# Fitting a nanobody to the CdiI immunity protein

How does a binder grip a surface that mixes charged and oily side chains? On this bacterial CdiI immunity protein domain-containing protein, the site combines helices bearing tryptophan, alanine and polar residues with an acidic loop dotted with leucines. A partner has to make up for the water it strips from these groups.

The target sequence: MINSFESNFPQMYQFLGAWFSDLDYEDLTYKEVVKNYKKAAKSQEIDLLKLEFKEILTKKTIDYKYISHLSNIYFEDETDLLKWLNEIFVYLEKE

The starting nanobody (VHH): DVQLQASGGGSVQAGGSLRLSCVASQNLPEGALLGWYRQVPGSQRERVALITEEKIKYAGSVEGRFTISRDNAKNSIYLQMNNLKPEDSAVYYCRAATSPGYWGQGTQVTVSS

Structure prediction before any mutation:
Amino acid sequence: MINSFESNFPQMYQFLGAWFSDLDYEDLTYKEVVKNYKKAAKSQEIDLLKLEFKEILTKKTIDYKYISHLSNIYFEDETDLLKWLNEIFVYLEKE
Amino acid sequence: DVQLQASGGGSVQAGGSLRLSCVASQNLPEGALLGWYRQVPGSQRERVALITEEKIKYAGSVEGRFTISRDNAKNSIYLQMNNLKPEDSAVYYCRAATSPGYWGQGTQVTVSS
């Protein structure tokens, strides 16, 4: 199960698991995390991540419990997760 | 993937000092999120220090005693640990934003009373 998400969405897997999982909200704002990611990642990785975001937001068939575990962020339900993903996507595109 | 290897651990008396080093396998980019973590067997890993381009943060239990730093020329981060206490004994790990769940091997710090 975990391997199928990583296989289908490798950039999202790395993004959520590597850049959010060891932080709490008092360390950095989500906007600051995205800013740092964009400075560290290669442009090709950023482009692929944006494509994966668009696919996930369009299909809306994502397991919020799995994403909560991967990112170490509590999501109450799928609606909560999708709201957060939209916020992050805005930061990703804007900066 | 960037991988980091921690080293510099050892045994010291309480009140002593140690400096941990962490060398990355590739250049660490400007935006990297870098941290030192520690774990005592049977407990969850805890973050003791974080360094980013914008901020340096410490766990309350080590603030004033530990200093994290980054040397881009040597592709490394460091943890200077002063006034060590027995409760600082743990395996210490360094981490950058990399593949989820990868921690590598740590370096053991043992502080005697």

Residues are numbered sequentially along each chain, not by an antibody scheme. All structures and changes in binding here come from computation rather than measurement. Each round modifies the current lead, initially the starting nanobody, and is compared with it.

## Round 1: leucine 50 to valine

What happens when this CDR2 side chain is shortened?

Result: A predicted loss, so Leu50 stays. The leucine only grazes the target's Leu23 and Asp27, and the variant has no reliable docked position. Valine, shorter and branched nearer the backbone, may fill that space less well.

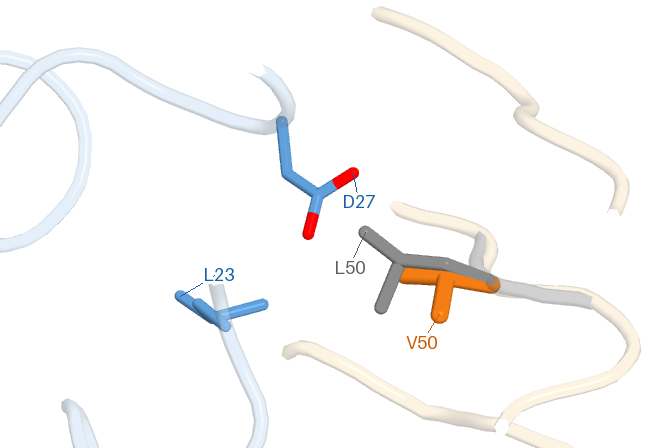
Leucine 50 to valine, overlaid on the earlier pose near the target's Leu23 and Asp27, with the old side chain gray, the new one orange and target residues blue. The close-ups each come from a single predicted structure, whose polar contacts are dashed; the discussion ignores those that don't recur across predictions.

## Round 2: leucine 33 to arginine, proline 100 to asparagine

How do polar replacements fare in CDR1 and CDR3?

Result: The pair underperforms in silico and is dropped. Binder Leu33 rests against the target's Trp19, Leu28 and Asn36, and binder Pro100 against target Gln14. The variant cannot be placed with confidence. Burying arginine's charge in a largely oily patch could be costly, but losing proline's rigidity may also matter.

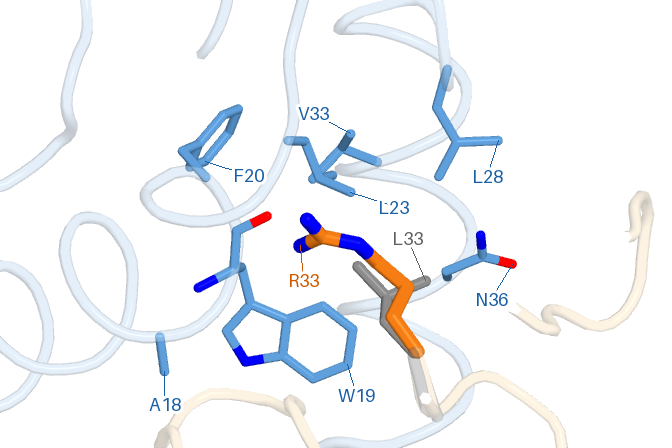
Leucine 33 to arginine, overlaid on the earlier pose, with target residues including Trp19, Leu23, Leu28 and Asn36.

## Round 3: alanine 97 to glycine, threonine 98 to serine

What follows from removing a methyl group at each of these CDR3 positions?

Result: The outcome is a predicted loss, and neither replacement is kept. Binder Ala97 sits against the target's Ala18 and Trp19, while binder Thr98 brushes target Gln14 and Ala18. No dependable pose emerges for the variant. The smaller residues plausibly give up nonpolar contact and loosen the loop.

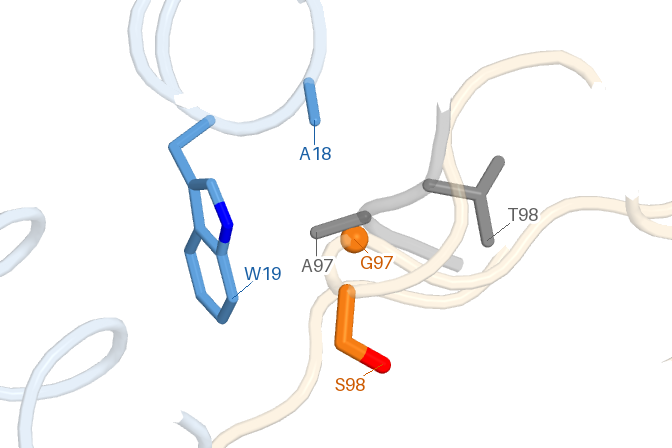
Alanine 97 to glycine and threonine 98 to serine, with the target's Ala18 and Trp19.

## Round 4: lysine 57 to arginine

Does the kind of positive charge matter at this CDR2 position?

Result: Arginine outperforms lysine in silico, and the variant becomes the current lead. Binder Lys57 hydrogen-bonds to the backbone of target Glu26. Arg57 lies against the target's Glu26 and Asp27 and forms salt bridges with both, probably because its broad guanidinium group can span neighboring acids. Binder Thr52 and Glu54 also settle against target Leu28, although binder Lys55 loses its salt bridge to target Glu32.

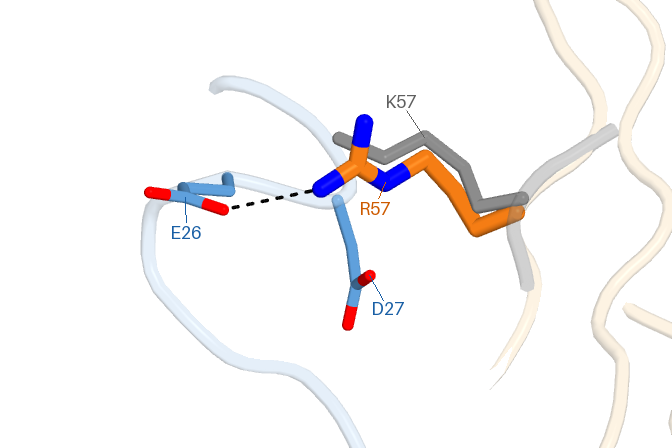
Lysine 57 to arginine, with the target's Glu26 and Asp27.

## Round 5: glycine 31 to tyrosine, glutamate 54 to valine

What do an aromatic ring in CDR1 and a nonpolar residue in CDR2 do together?

Result: They bring a large predicted loss and are discarded. Binder Gly31 skims the target's Trp19, Asn36, Lys39 and Ala40. Binder Glu54 leans on target Leu28 and Glu32 and hydrogen-bonds to Asn36. The variant's placement is uncertain. Tyrosine may be too bulky here, and valine's side chain cannot hydrogen-bond.

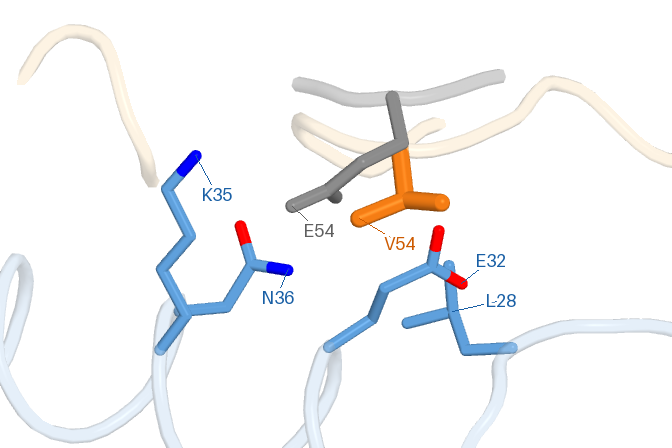
Glutamate 54 to valine, overlaid on the earlier pose, with the target's Leu28, Glu32, Lys35 and Asn36.

## Round 6: threonine 52 to valine, arginine 95 to lysine

How do these conservative replacements in CDR2 and CDR3 compare with the current lead?

Result: They underperform badly in silico, leaving the lead unchanged. Binder Thr52 contacts target Leu28, and binder Arg95 forms a salt bridge with target Asp22. The variant finds no trustworthy pose. Valine keeps threonine's shape without its hydroxyl, and lysine keeps arginine's charge without its geometry; either difference could be responsible.

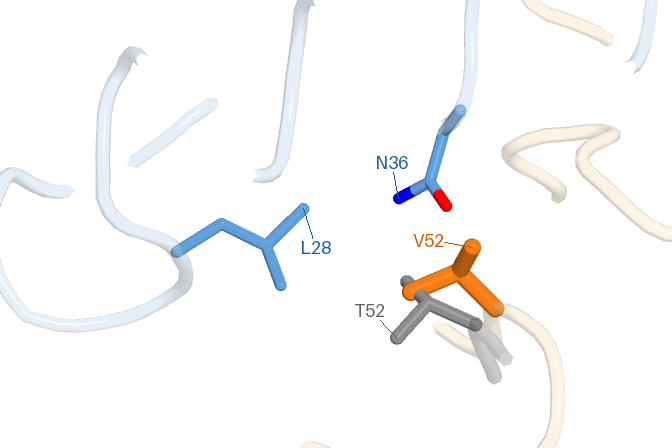
Threonine 52 to valine, with the target's Leu28 and Asn36.

## Round 7: glycine 31 to asparagine, arginine 95 to asparagine

What does a neutral amide do at these CDR1 and CDR3 positions?

Result: The predicted loss is large, and the pair is set aside. Again the docking is unreliable. Asparagine cannot reproduce binder Arg95's salt bridge to target Asp22, and it adds bulk where binder Gly31 approaches the target's Asn36, Lys39 and Ala40. Both positions have now figured in two steep predicted losses, though neither is tested alone.

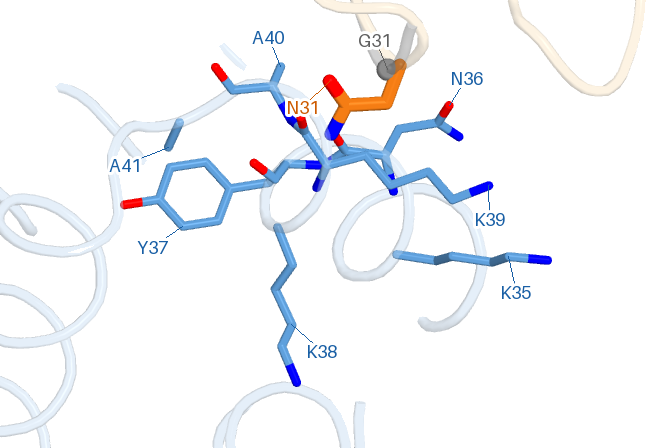
Glycine 31 to asparagine, overlaid on the earlier pose beside target residues Lys35 through Ala41.

## Round 8: lysine 55 to valine, proline 100 to isoleucine

What comes of branched nonpolar residues at these CDR2 and CDR3 positions?

Result: A predicted gain makes this the current lead. Binder Lys55 lies against the target's Asp27 and Leu28 and hydrogen-bonds to the Asp27 backbone, whereas Val55 hardly reaches either. Binder Ile100 meets target Gln14, where the lead's proline meets Ala18. Binder Arg95 gains a hydrogen bond to target Ala18's backbone, and binder Thr98's backbone gains one to target Trp19. A reseated CDR3 may outweigh the lost contacts, but neither replacement can be credited alone.

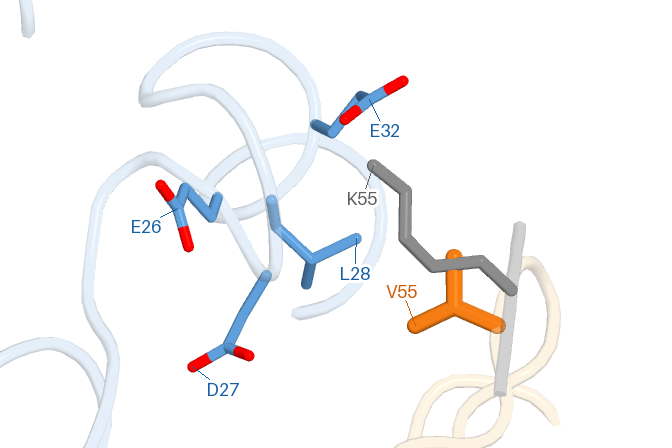
Lysine 55 to valine, with the target's Glu26, Asp27, Leu28 and Glu32.

## Round 9: isoleucine 100 to valine, glycine 101 to serine

How does CDR3 respond when one residue shrinks and its neighbor grows?

Result: The variant underperforms in silico and is not adopted. Binder Val100 keeps isoleucine's contact with target Gln14. Binder Ser101 grazes target Ala18 and Asp22, where glycine grazes Gln14 and Ala18. The cost may lie farther off: despite some new contacts, binder framework residues Tyr37 and Arg47 lose their hydrogen bonds to target Asp22, and binder Glu54 loses its bond to target Asn36.

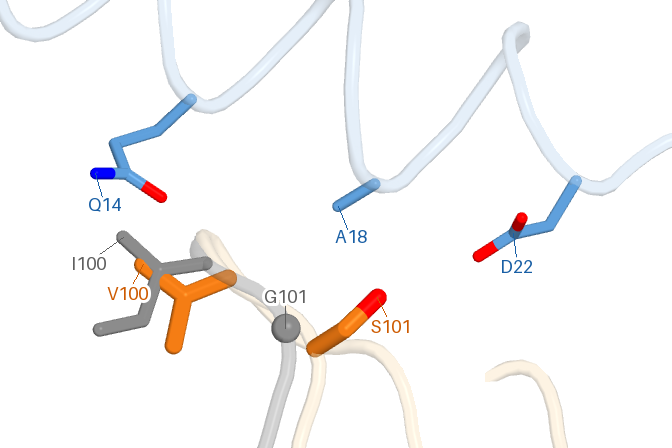
Isoleucine 100 to valine and glycine 101 to serine, with the target's Gln14, Ala18 and Asp22.

## Round 10: serine 99 to glycine

What is the effect of removing this CDR3 side chain?

Result: Predicted binding is essentially unchanged, so the current lead stands. Binder Ser99 touches the target's Ala41 and Glu45 and hydrogen-bonds to Glu45. Gly99 instead bonds through its backbone to target Trp19, while binder Thr98 trades its own Trp19 bond for one to the target's Ala41 backbone. The exchange appears to balance out.

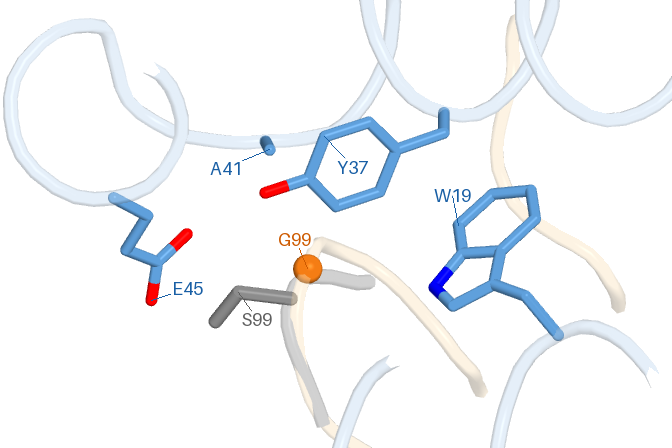
Serine 99 to glycine, with the target's Trp19, Tyr37, Ala41 and Glu45.

## Round 11: proline 29 to glutamine, valine 55 to leucine

How do longer side chains fare at these CDR1 and CDR2 positions?

Result: They underperform by a wide margin in silico, and both are dropped. Binder Gln29 keeps proline's contact with target Ala40 and adds a hydrogen bond to the Ala41 backbone. Binder Leu55 rests on target Leu28, which valine hardly reaches. However, binder Leu50 loses contact with target Asp27, and binder Glu54 its bond to target Asn36. These contacts do not readily explain so large a drop.

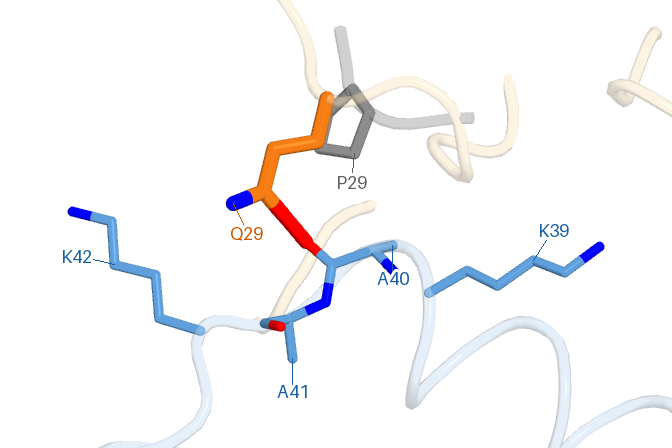
Proline 29 to glutamine, with the target's Lys39, Ala40, Ala41 and Lys42.

## Round 12: valine 55 to lysine

What happens when this CDR2 position returns to its starting residue?

Result: Lysine gives a predicted gain and joins the current lead. Where binder Val55 just brushes the target's Asp27 and Leu28, Lys55 hydrogen-bonds to the backbones of target Glu26 and Asp27. Binder Arg57 also regains its salt bridge to target Glu26. A long, positive side chain seems to suit this acidic loop, suggesting that round 8 gains in spite of its valine.

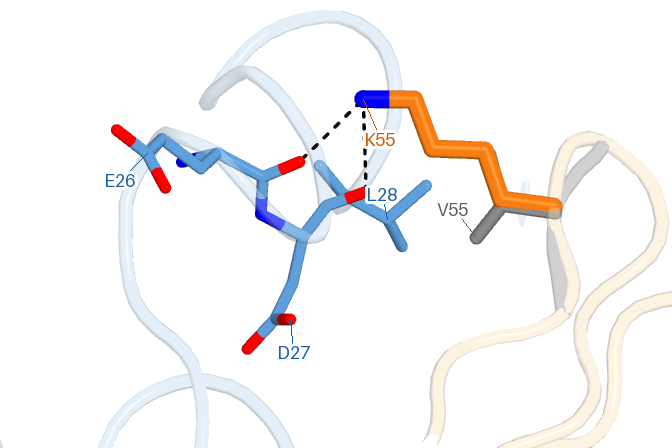
Valine 55 to lysine, with the target's Glu26, Asp27 and Leu28.

## Round 13: alanine 97 to valine, serine 99 to glycine

What does this redistribution of bulk within CDR3 do?

Result: It outperforms the current lead in silico and takes its place. Binder Val97 covers the target's Ala18 and Trp19, where the lead's alanine meets only Trp19. Binder Gly99 again trades serine's hydrogen bond to target Glu45 for a backbone bond to Trp19. Because glycine alone is neutral in round 10, valine's fuller nonpolar contact is the likelier cause, although that comparison uses a different lead.

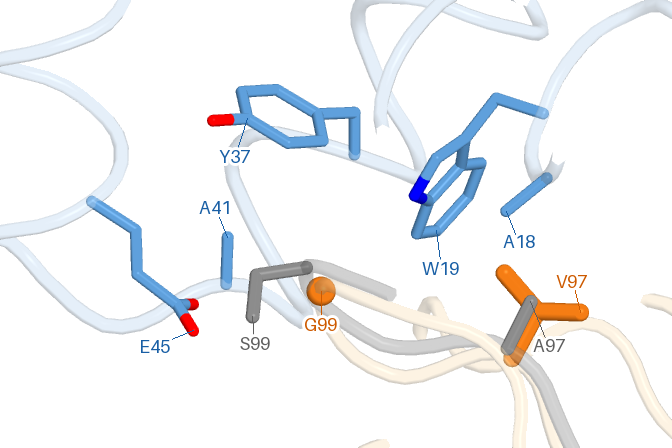
Alanine 97 to valine and serine 99 to glycine, with target residues including Ala18, Trp19 and Glu45.

## Round 14: threonine 98 to isoleucine, isoleucine 100 to proline

How does CDR3 take a new nonpolar residue together with its original proline?

Result: The pair yields a predicted gain and is carried forward. Binder Ile98 keeps threonine's backbone-to-backbone hydrogen bond with target Ala41, and binder Pro100 keeps isoleucine's contact with target Gln14. These unchanged contacts leave the gain unexplained. Proline may stiffen the loop, or isoleucine may bury more nonpolar surface.

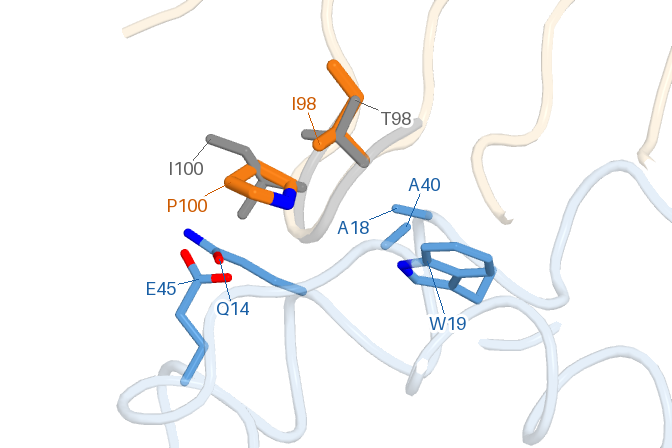
Threonine 98 to isoleucine and isoleucine 100 to proline, with the target's Gln14, Ala18, Trp19, Ala40 and Glu45.

## Round 15: threonine 52 to tryptophan, valine 97 to phenylalanine

What happens with aromatic rings at these CDR2 and CDR3 positions?

Result: A large predicted loss rules the pair out. The nanobody shifts: Trp52 lands on the target's Gln14 and Ala18, whereas threonine meets Leu28. Binder Phe97 lies against target Tyr13 and bonds to it through the backbone, abandoning valine's place on Ala18 and Trp19. Binder Leu33 loses target Trp19, and binder Tyr37 and Arg47 lose contacts with target Asp22. One or both rings are probably too big for the original fit.

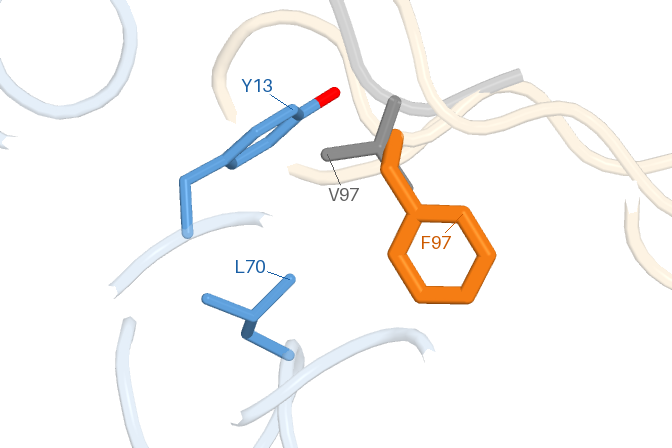
Valine 97 to phenylalanine, with the old binder overlaid on the new pose beside the target's Tyr13 and Leu70.

## Round 16: glycine 101 to serine

What does this CDR3 replacement do on its own?

Result: It is about level in silico, so Gly101 stays. Both residues only skim target Ala18, leaving the hydroxyl little to do. This hints that round 9's predicted loss involves binder Val100, though the surrounding loop now differs.

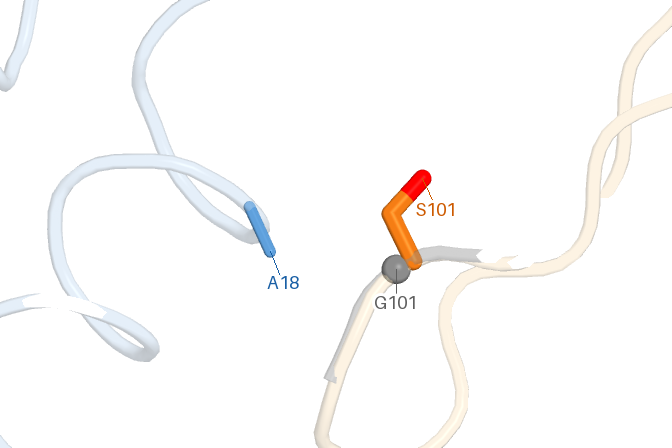
Glycine 101 to serine, with the target's Ala18.

## The resulting design

The best design overall is the lead from round 14: DVQLQASGGGSVQAGGSLRLSCVASQNLPEGALLGWYRQVPGSQRERVALITEEKIRYAGSVEGRFTISRDNAKNSIYLQMNNLKPEDSAVYYCRAVIGPGYWGQGTQVTVSS

It differs from the start by Arg57, Val97, Ile98 and Gly99. It far outperforms the starting nanobody in silico, and its interface is predicted with confidence.

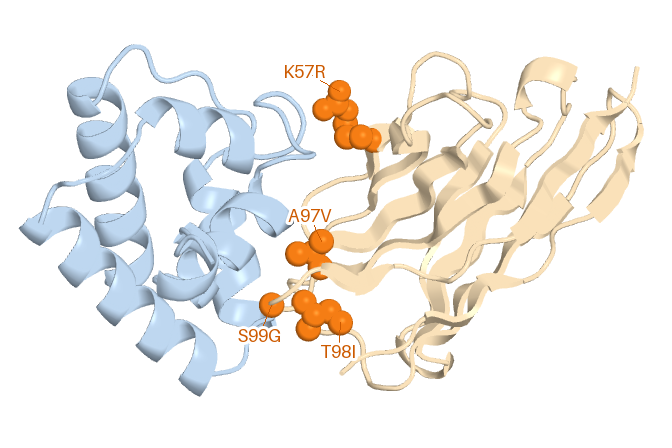
The final complex, with the target pale blue, the binder pale orange and side chains that differ from the start as orange spheres.

## What does this target want from a binder?

The predictions favor long, positive side chains facing the target's acidic loop. Binder Arg57 pairs with target Glu26 and Asp27, and binder Lys55 bonds to their backbones; each is supported by a single replacement. Binder Arg47 also pairs with target Asp27, while binder Arg95 and Tyr37 hold target Asp22.

Around target Trp19, the models favor medium-sized nonpolar residues: binder Leu33 and Val97, with Leu50 against nearby target Leu23. CDR3 fares best with Ile98 and Gly99 making backbone hydrogen bonds to target Ala41 and Trp19, and Pro100 against target Gln14. On the helix side, binder Pro29, Glu53 and Glu54 meet target Ala40, Lys39 and Asn36, respectively.

The predictions disfavor valine at binder positions 50 and 55. On the weaker evidence of paired replacements, they also argue against enlarging Gly31, replacing Pro29, Glu54 or Arg95, putting a charge at 33, stripping the side chain at 97, or placing aromatic rings at 52 and 97.